Designing a helical minibinder against a Thiothrix universal stress protein

The binder covers a long loop of its target, a universal stress protein from Thiothrix, and the helix that follows that loop. This surface mixes exposed hydrophobic side chains with polar groups and accessible backbone. The binder, 94 residues long, meets it with its first two helices. All structures and binding outcomes here are computed predictions, not measurements.

Target sequence: MKPYQRILVPVDFTKISNTIVARANELANFYQAHLTLLNVLEDASLGNVAFGGTDKLGMSPVMRKNQTNLATEKLRKLADSLSGIATIALETTYASGKPSEAIIQFVKDNGIDLVVVGNSGKKSVLGFMGSTAEATLKGVPCDVMAVRIMD

Starting binder: GEVNPQEIFKVLQKLSNQFLADMKELIKSNPDPATIESVKANADEFIAEYMAQLESLLKKVEDPELRRELRKRIKKFFKKFKKRFEKEIKKLEQ

This is the structural model for those sequences.
């Protein structure tokens, strides 16, 4: 049985993000693994619907820059709240498509051997997860832990 | 192609709301006077960038009366947005 060495948490800054990150940090400290907090920013596809055809209202450069700066600062604040000796990396990237595709590519490119995701639904549905978490679970070539967030 | 004016303004409103929320969060995180000035400059840049994109798309509107009316409405939209933006940022300066 091989110990985990590189753990990834995709972070969407919902109120459950702290719990998911804290659980992953516990594992990272236990295994002395490298922990990455990854935020995936979505490029605006909103223009396609508004203008029809192939014409798009694209995300402005100033909006992209400021969203990246804000996401990085939010990740830093989450990391500052964590305790332990694990090495923590903060990554922000843009996806031109689904966030899960960017996550899966990051896993492959960085040798991630554990992805930690959340189940944010209040309903007790076996196997129910958010669409990004579900697609990530199905697509990554590594272990996935789903942290259950209950009332 | 076909232009849907309701969808244009729905998208513009969504982008403008997100931009305003982002700028307010930036100020709350780093409330220096230099940050506030940068945020005001970012608003001008945001408007200019989207005005340029929208002008390019307006060239594709075949009906010249519709094109003129959409341009007028877009300019009015951003004028109202800038007033709203300045009012909201002023609240954070206090």

Each round mutates the incumbent, the best design so far, and is judged against it. Mutations are always in the binder.

Round 1 combines Asn4Thr, Leu15Gly and Glu45Ser. Asn4, in a loop, grazes target Ala50; Leu15, in helix 1, packs against target Leu57 and Met63; Glu45, in helix 2, rests on target Val62. Given these mutations, the model expects diminished binding, and the incumbent stays. Thr4 makes no steady contact, Ser45 still meets Val62, and Gly15 only brushes target Leu46 and Met63. Glycine removes hydrophobic packing and tends to destabilize helices, making it the likeliest cause, though it is not tested alone.

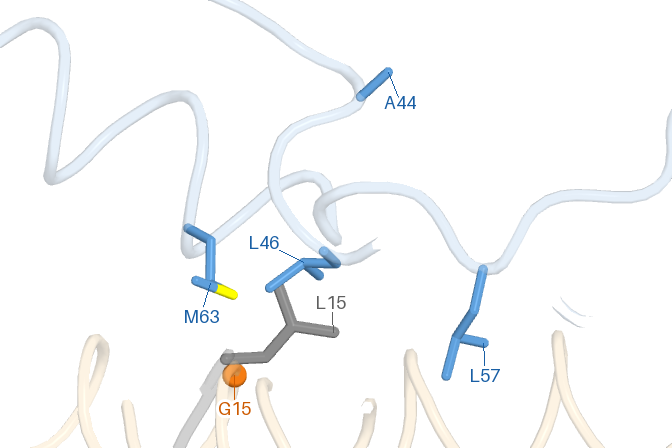
Leu15Gly beside target Leu46, Leu57 and Met63, with the old side chain gray, the new orange and target residues blue. These views use one predicted model apiece and draw its polar contacts as dashes; only those that persist from model to model count as bonds in the text.

Round 2 tries Asp22Phe in helix 1, where the aspartate hydrogen bonds to target Gln67. As far as predicted binding goes, the mutation is detrimental and is dropped. Phe22 lies against target Met63 and Gln67, but its packing apparently does not repay the loss of a polar partner for the glutamine.

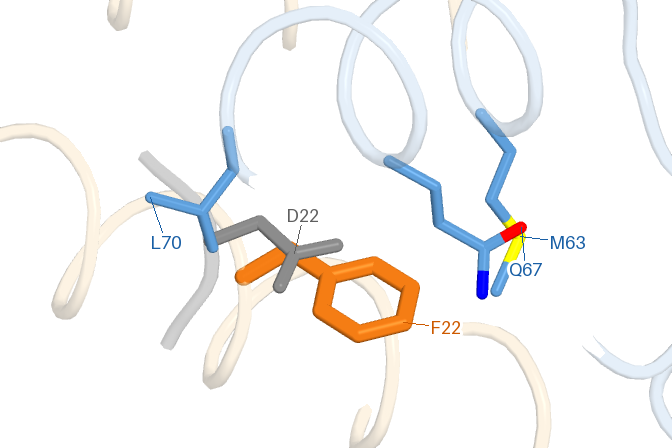
Asp22Phe with target Met63, Gln67 and Leu70.

Round 3 makes Asn42Leu in helix 2. The asparagine touches target Val62 and hydrogen bonds to target Asn66. The predicted outcome is a loss of affinity, so Asn42 stays. Leucine keeps the Val62 contact but cannot form the hydrogen bond, which probably matters. Binder Leu15 and Glu25 also lose some packing.

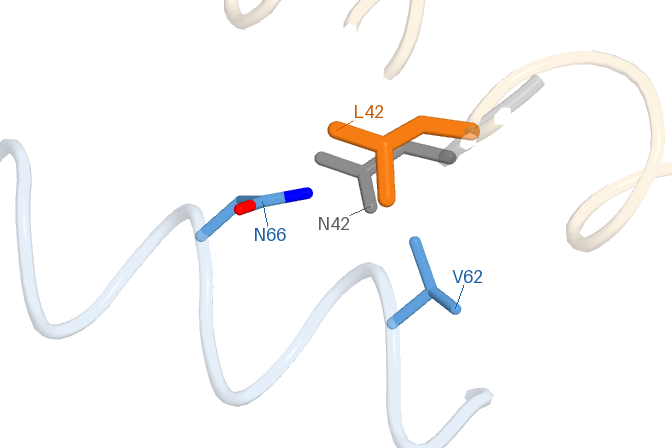
Asn42Leu with target Val62 and Asn66.

Round 4 brings Ile8Leu, Glu49Ala and Tyr50Ile. Ile8, in helix 1, packs against target Phe51. In helix 2, Glu49 hydrogen bonds to target Ser60 and lies along Pro61 and Val62, while Tyr50 covers target Leu57 and bonds to the backbone of Gly58 and Ser60. The set renders the binder far less potent in the model and is discarded. No reliable bound arrangement emerges. Neither alanine nor isoleucine has a side chain that can hydrogen bond, so a lost polar anchor is a plausible explanation.

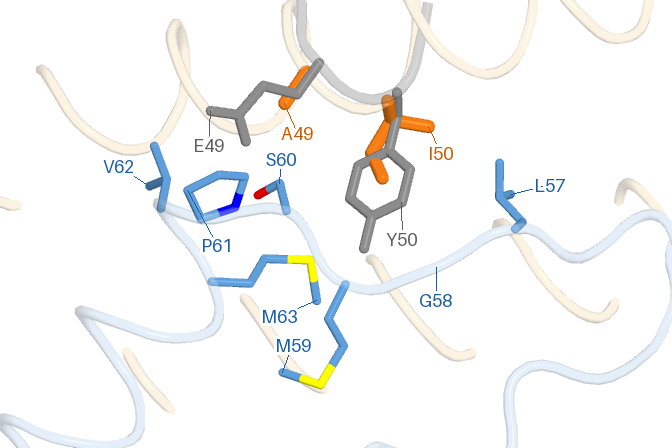
Tyr50Ile and Glu49Ala with target Leu57 through Met63.

Round 5 tests Ile8Leu, Leu15Tyr and Glu45Gln. The old residues contact target Phe51, the Leu57 and Met63 pair, and Val62, respectively. Given this trio, the model expects improved binding, and it becomes the incumbent. Leu8 and Gln45 keep the same partners. Tyr15 spreads across target Ala44, Leu57, Gly58, Met59 and Met63 and hydrogen bonds to the backbone of Ala44 and Leu57. A ring tipped with a hydroxyl seems well suited to this hydrophobic patch edged with backbone, although the credit belongs to the group.

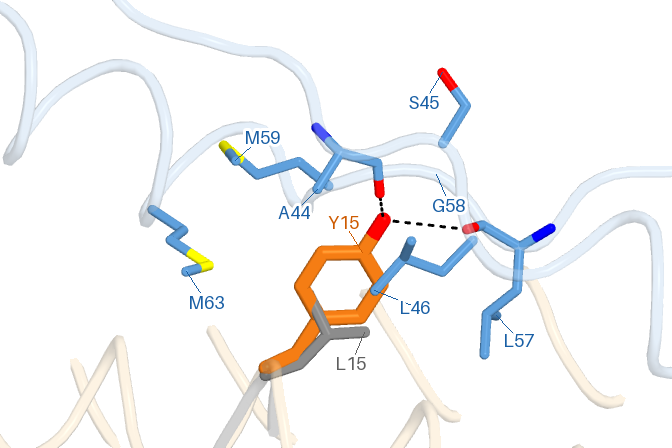
Leu15Tyr with target Ala44, Leu57, Gly58, Met59 and Met63.

Round 6 makes Glu7Ala early in helix 1, where the glutamate leans on target Ala50. For predicted binding this is about neutral, and the incumbent stands. Ala7 hardly reaches Ala50, suggesting that the contact contributes little.

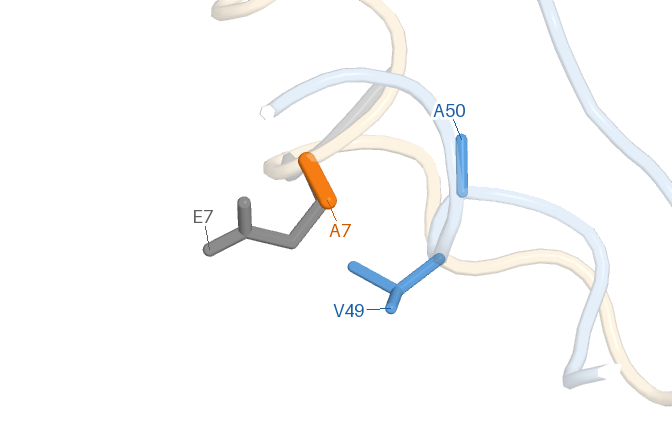
Glu7Ala with target Val49 and Ala50.

Round 7 joins Asn42Ala, Gln45Glu and Phe46Leu in helix 2. Asn42 bonds to target Asn66, Asn42 and Gln45 both meet target Val62, and Phe46 skims target Ser60, Val62 and Met63. The prediction is a loss of affinity, and none is kept. Glu45 and Leu46 contact much what their predecessors did, but Ala42 gives up the hydrogen bond, and binder Tyr50 loses its bond to target Gly58. Those losses may explain the result, in line with round 3.

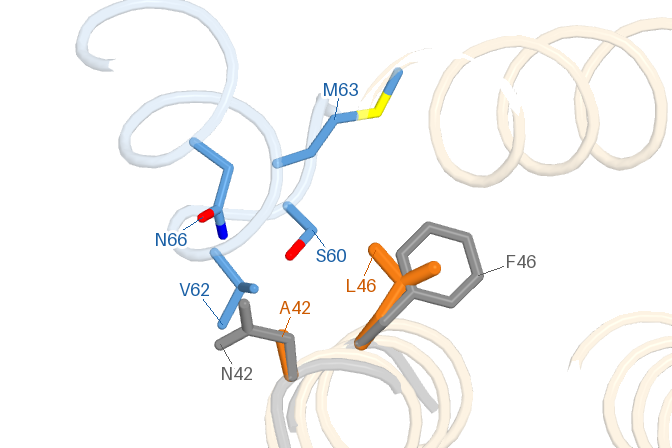
Asn42Ala and Phe46Leu with target Ser60, Val62, Met63 and Asn66.

Round 8 applies Glu49Gln, Gln53Arg and Leu57Ala, also in helix 2. Glu49 bonds to target Ser60 and the Val62 backbone, Gln53 bonds to the backbone of target Gly58, and the binder's Leu57 packs against target Phe51 and Asp55. These changes render the binder much less potent, as modelled, and are rejected. The model cannot place the binder with confidence. Disturbing successive helical turns that face the target loop may be too much, but the individual effects cannot be separated.

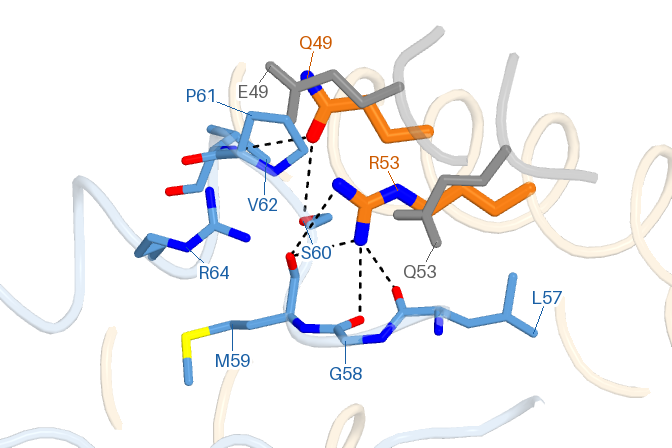
Gln53Arg and Glu49Gln with target Leu57 through Val62 and Arg64.

Round 9 introduces Tyr15Asn, Gln18Ile and Glu49Tyr. Tyr15 covers the patch around target Leu57 and Met63, Gln18 also touches Met63, and Glu49 holds target Ser60 and Val62. Given these mutations, the model expects greatly diminished binding, so the incumbent remains. There is no trustworthy complex to inspect. Asparagine is presumably too small to replace the ring at 15, and tyrosine a poor substitute for the carboxylate at 49.

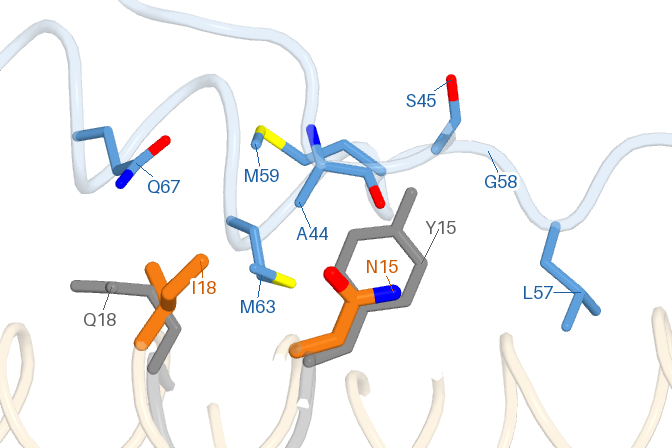
Tyr15Asn and Gln18Ile with target Ala44, Leu57, Met59, Met63 and Gln67.

Round 10 tries Glu7Val, replacing the glutamate that rests on target Ala50. As far as modelled binding goes, it is roughly neutral and is not adopted. Val7 keeps that contact, and binder Tyr15 adds a bond to the target Met59 backbone without evident benefit. Position 7 appears tolerant.

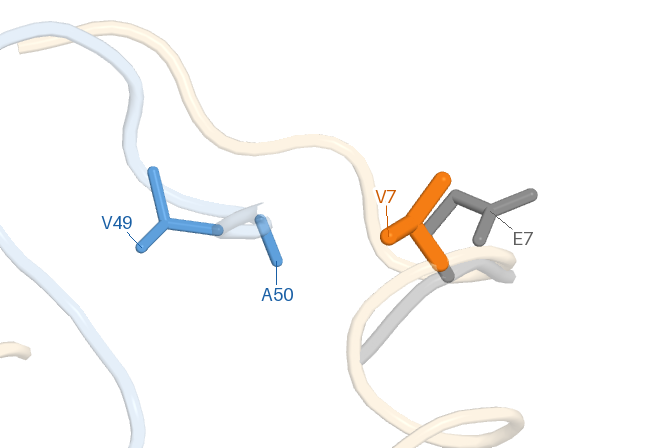
Glu7Val with target Val49 and Ala50.

Round 11 makes Phe19Met in helix 1, where the ring packs against target Met63. The computed outcome is a loss of affinity, and Phe19 stays. Met19 only grazes target Val62, Met63 and Asn66. A flexible chain probably fills this space less well than a rigid ring.

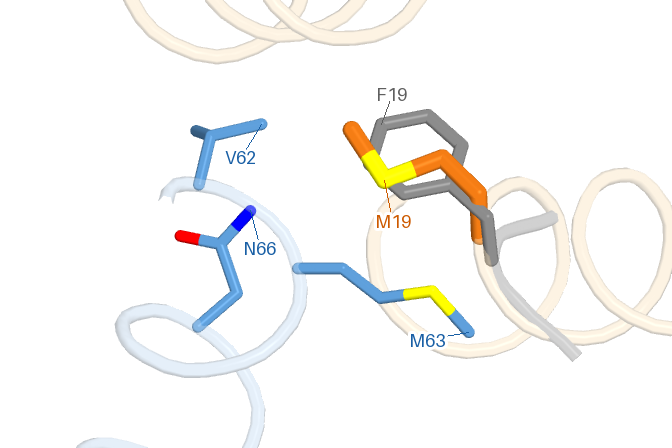
Phe19Met with target Val62, Met63 and Asn66.

Round 12 tests Ser29Leu at the end of helix 1, where the serine has no consistent target contact. The mutation renders the binder more potent by prediction and is carried forward. Leu29 reaches target Glu73 and Lys77. Although charged at their tips, these residues have hydrocarbon stems that leucine can cover, which likely helps. Distant contacts shift too: binder Lys14 and Tyr15 gain bonds to target Asn48, while the binder's N-terminus releases target Ala50 and Phe51.

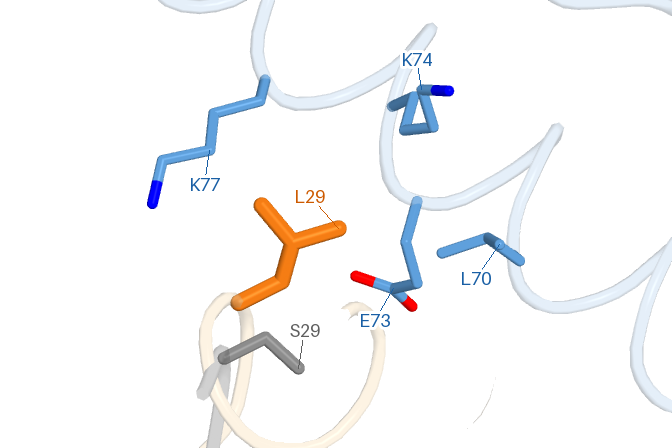
Ser29Leu with target Leu70, Glu73, Lys74 and Lys77.

Round 13 makes Leu57His in helix 2; the binder's leucine now lies against target Gly53. Given this mutation, the model expects essentially unaltered binding, and leucine is retained. His57 meets target Phe51 and Asp55, and the N-terminal contacts return, but binder Lys14 loses its bond to target Asn48. These changes may offset each other.

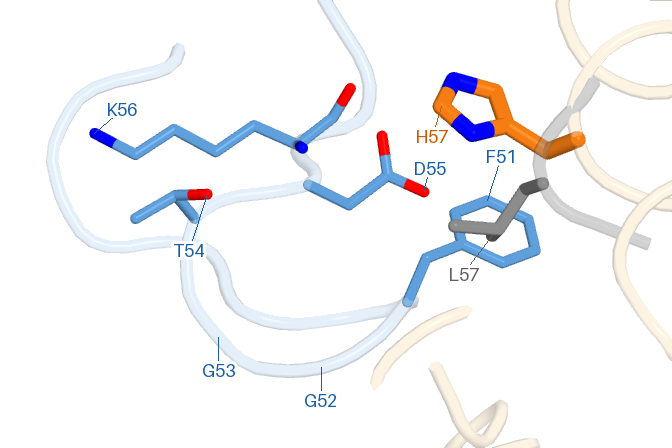
Leu57His with target Phe51 through Lys56.

Round 14 combines Tyr15Trp, Asn42Ile and Glu49Gln. The old residues all make hydrogen bonds to the target: Tyr15 to Asn48 and the Leu57 backbone, Asn42 to Asn66, and Glu49 to Ser60 and the Val62 backbone. For predicted binding the combination is severely detrimental and is set aside. Trp15 still packs against target Ala44, Met59 and Met63 but loses the tyrosine's bonds. Ile42 merely touches Asn66, and Gln49 keeps the Val62 bond but not the one to Ser60. The accumulated polar losses are the probable cause.

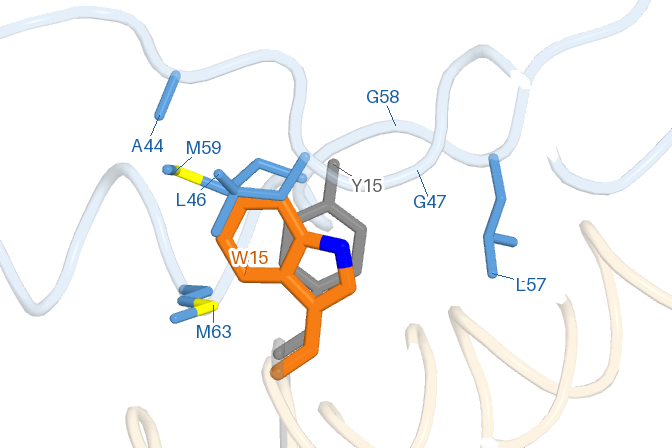
Tyr15Trp with target Ala44, Leu57, Met59 and Met63.

Round 15 brings Leu26Met, Asn30Val and Asn42Asp. Leu26, in helix 1, packs against target Leu70; Asn30, in the following loop, brushes target Glu73; Asn42 touches target Val62 and bonds to Asn66. The predicted outcome is a gain of affinity, making this the incumbent. Met26 spans target Asn69, Leu70 and Glu73, and Val30 settles against Glu73. Unlike leucine, alanine and isoleucine, aspartate at 42 preserves the Asn66 bond. Broader packing with that bond intact may explain the gain, though no mutation is isolated.

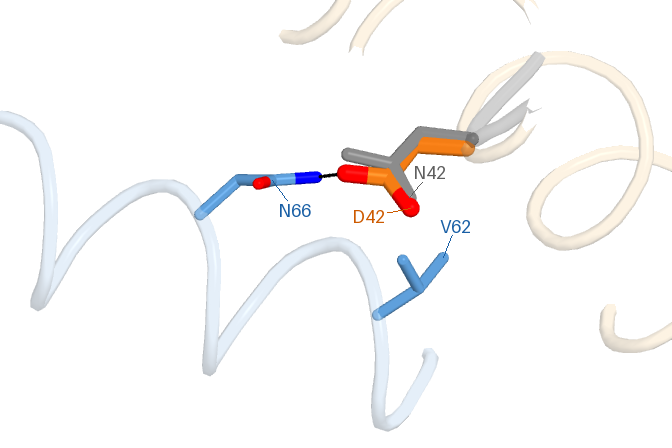
Asn42Asp with target Val62 and Asn66.

This design is the best overall, with a confidently modelled interface and far better predicted binding than the start. It carries Ile8Leu, Leu15Tyr, Leu26Met, Ser29Leu, Asn30Val, Asn42Asp and Glu45Gln.

Final binder: GEVNPQELFKVLQKYSNQFLADMKEMIKLVPDPATIESVKADADQFIAEYMAQLESLLKKVEDPELRRELRKRIKKFFKKFKKRFEKEIKKLEQ

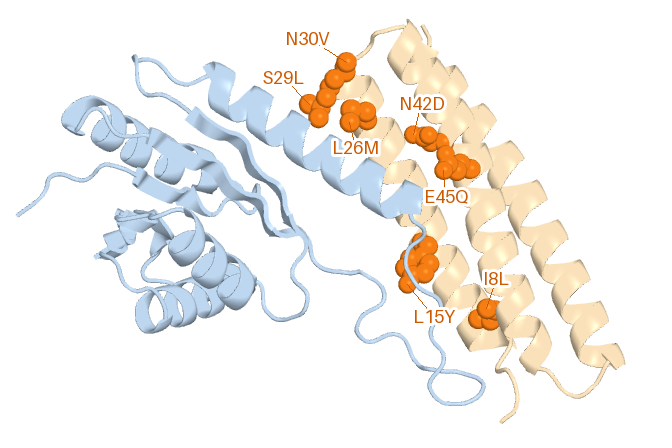
The final complex, target pale blue and binder pale orange, with side chains that differ from the start as orange spheres.

Against the target loop and the start of its helix, the predictions favor tyrosine at binder position 15, phenylalanine at 19, and the hydrogen bonding side chains of Glu49, Tyr50 and Gln53. Every large predicted loss includes a change at 49, though always alongside others. Along the target helix, they favor a small polar partner for Asn66 at binder position 42, aspartate over phenylalanine at 22, and hydrophobic side chains at 26, 29 and 30 covering target Leu70, Glu73 and Lys77, with Leu29 the best supported. Binder positions 7 and 57 tolerate the single substitutions tried. The predictions argue against shrinking the residue at 15 and against trading interface hydrogen bonds for hydrophobic bulk.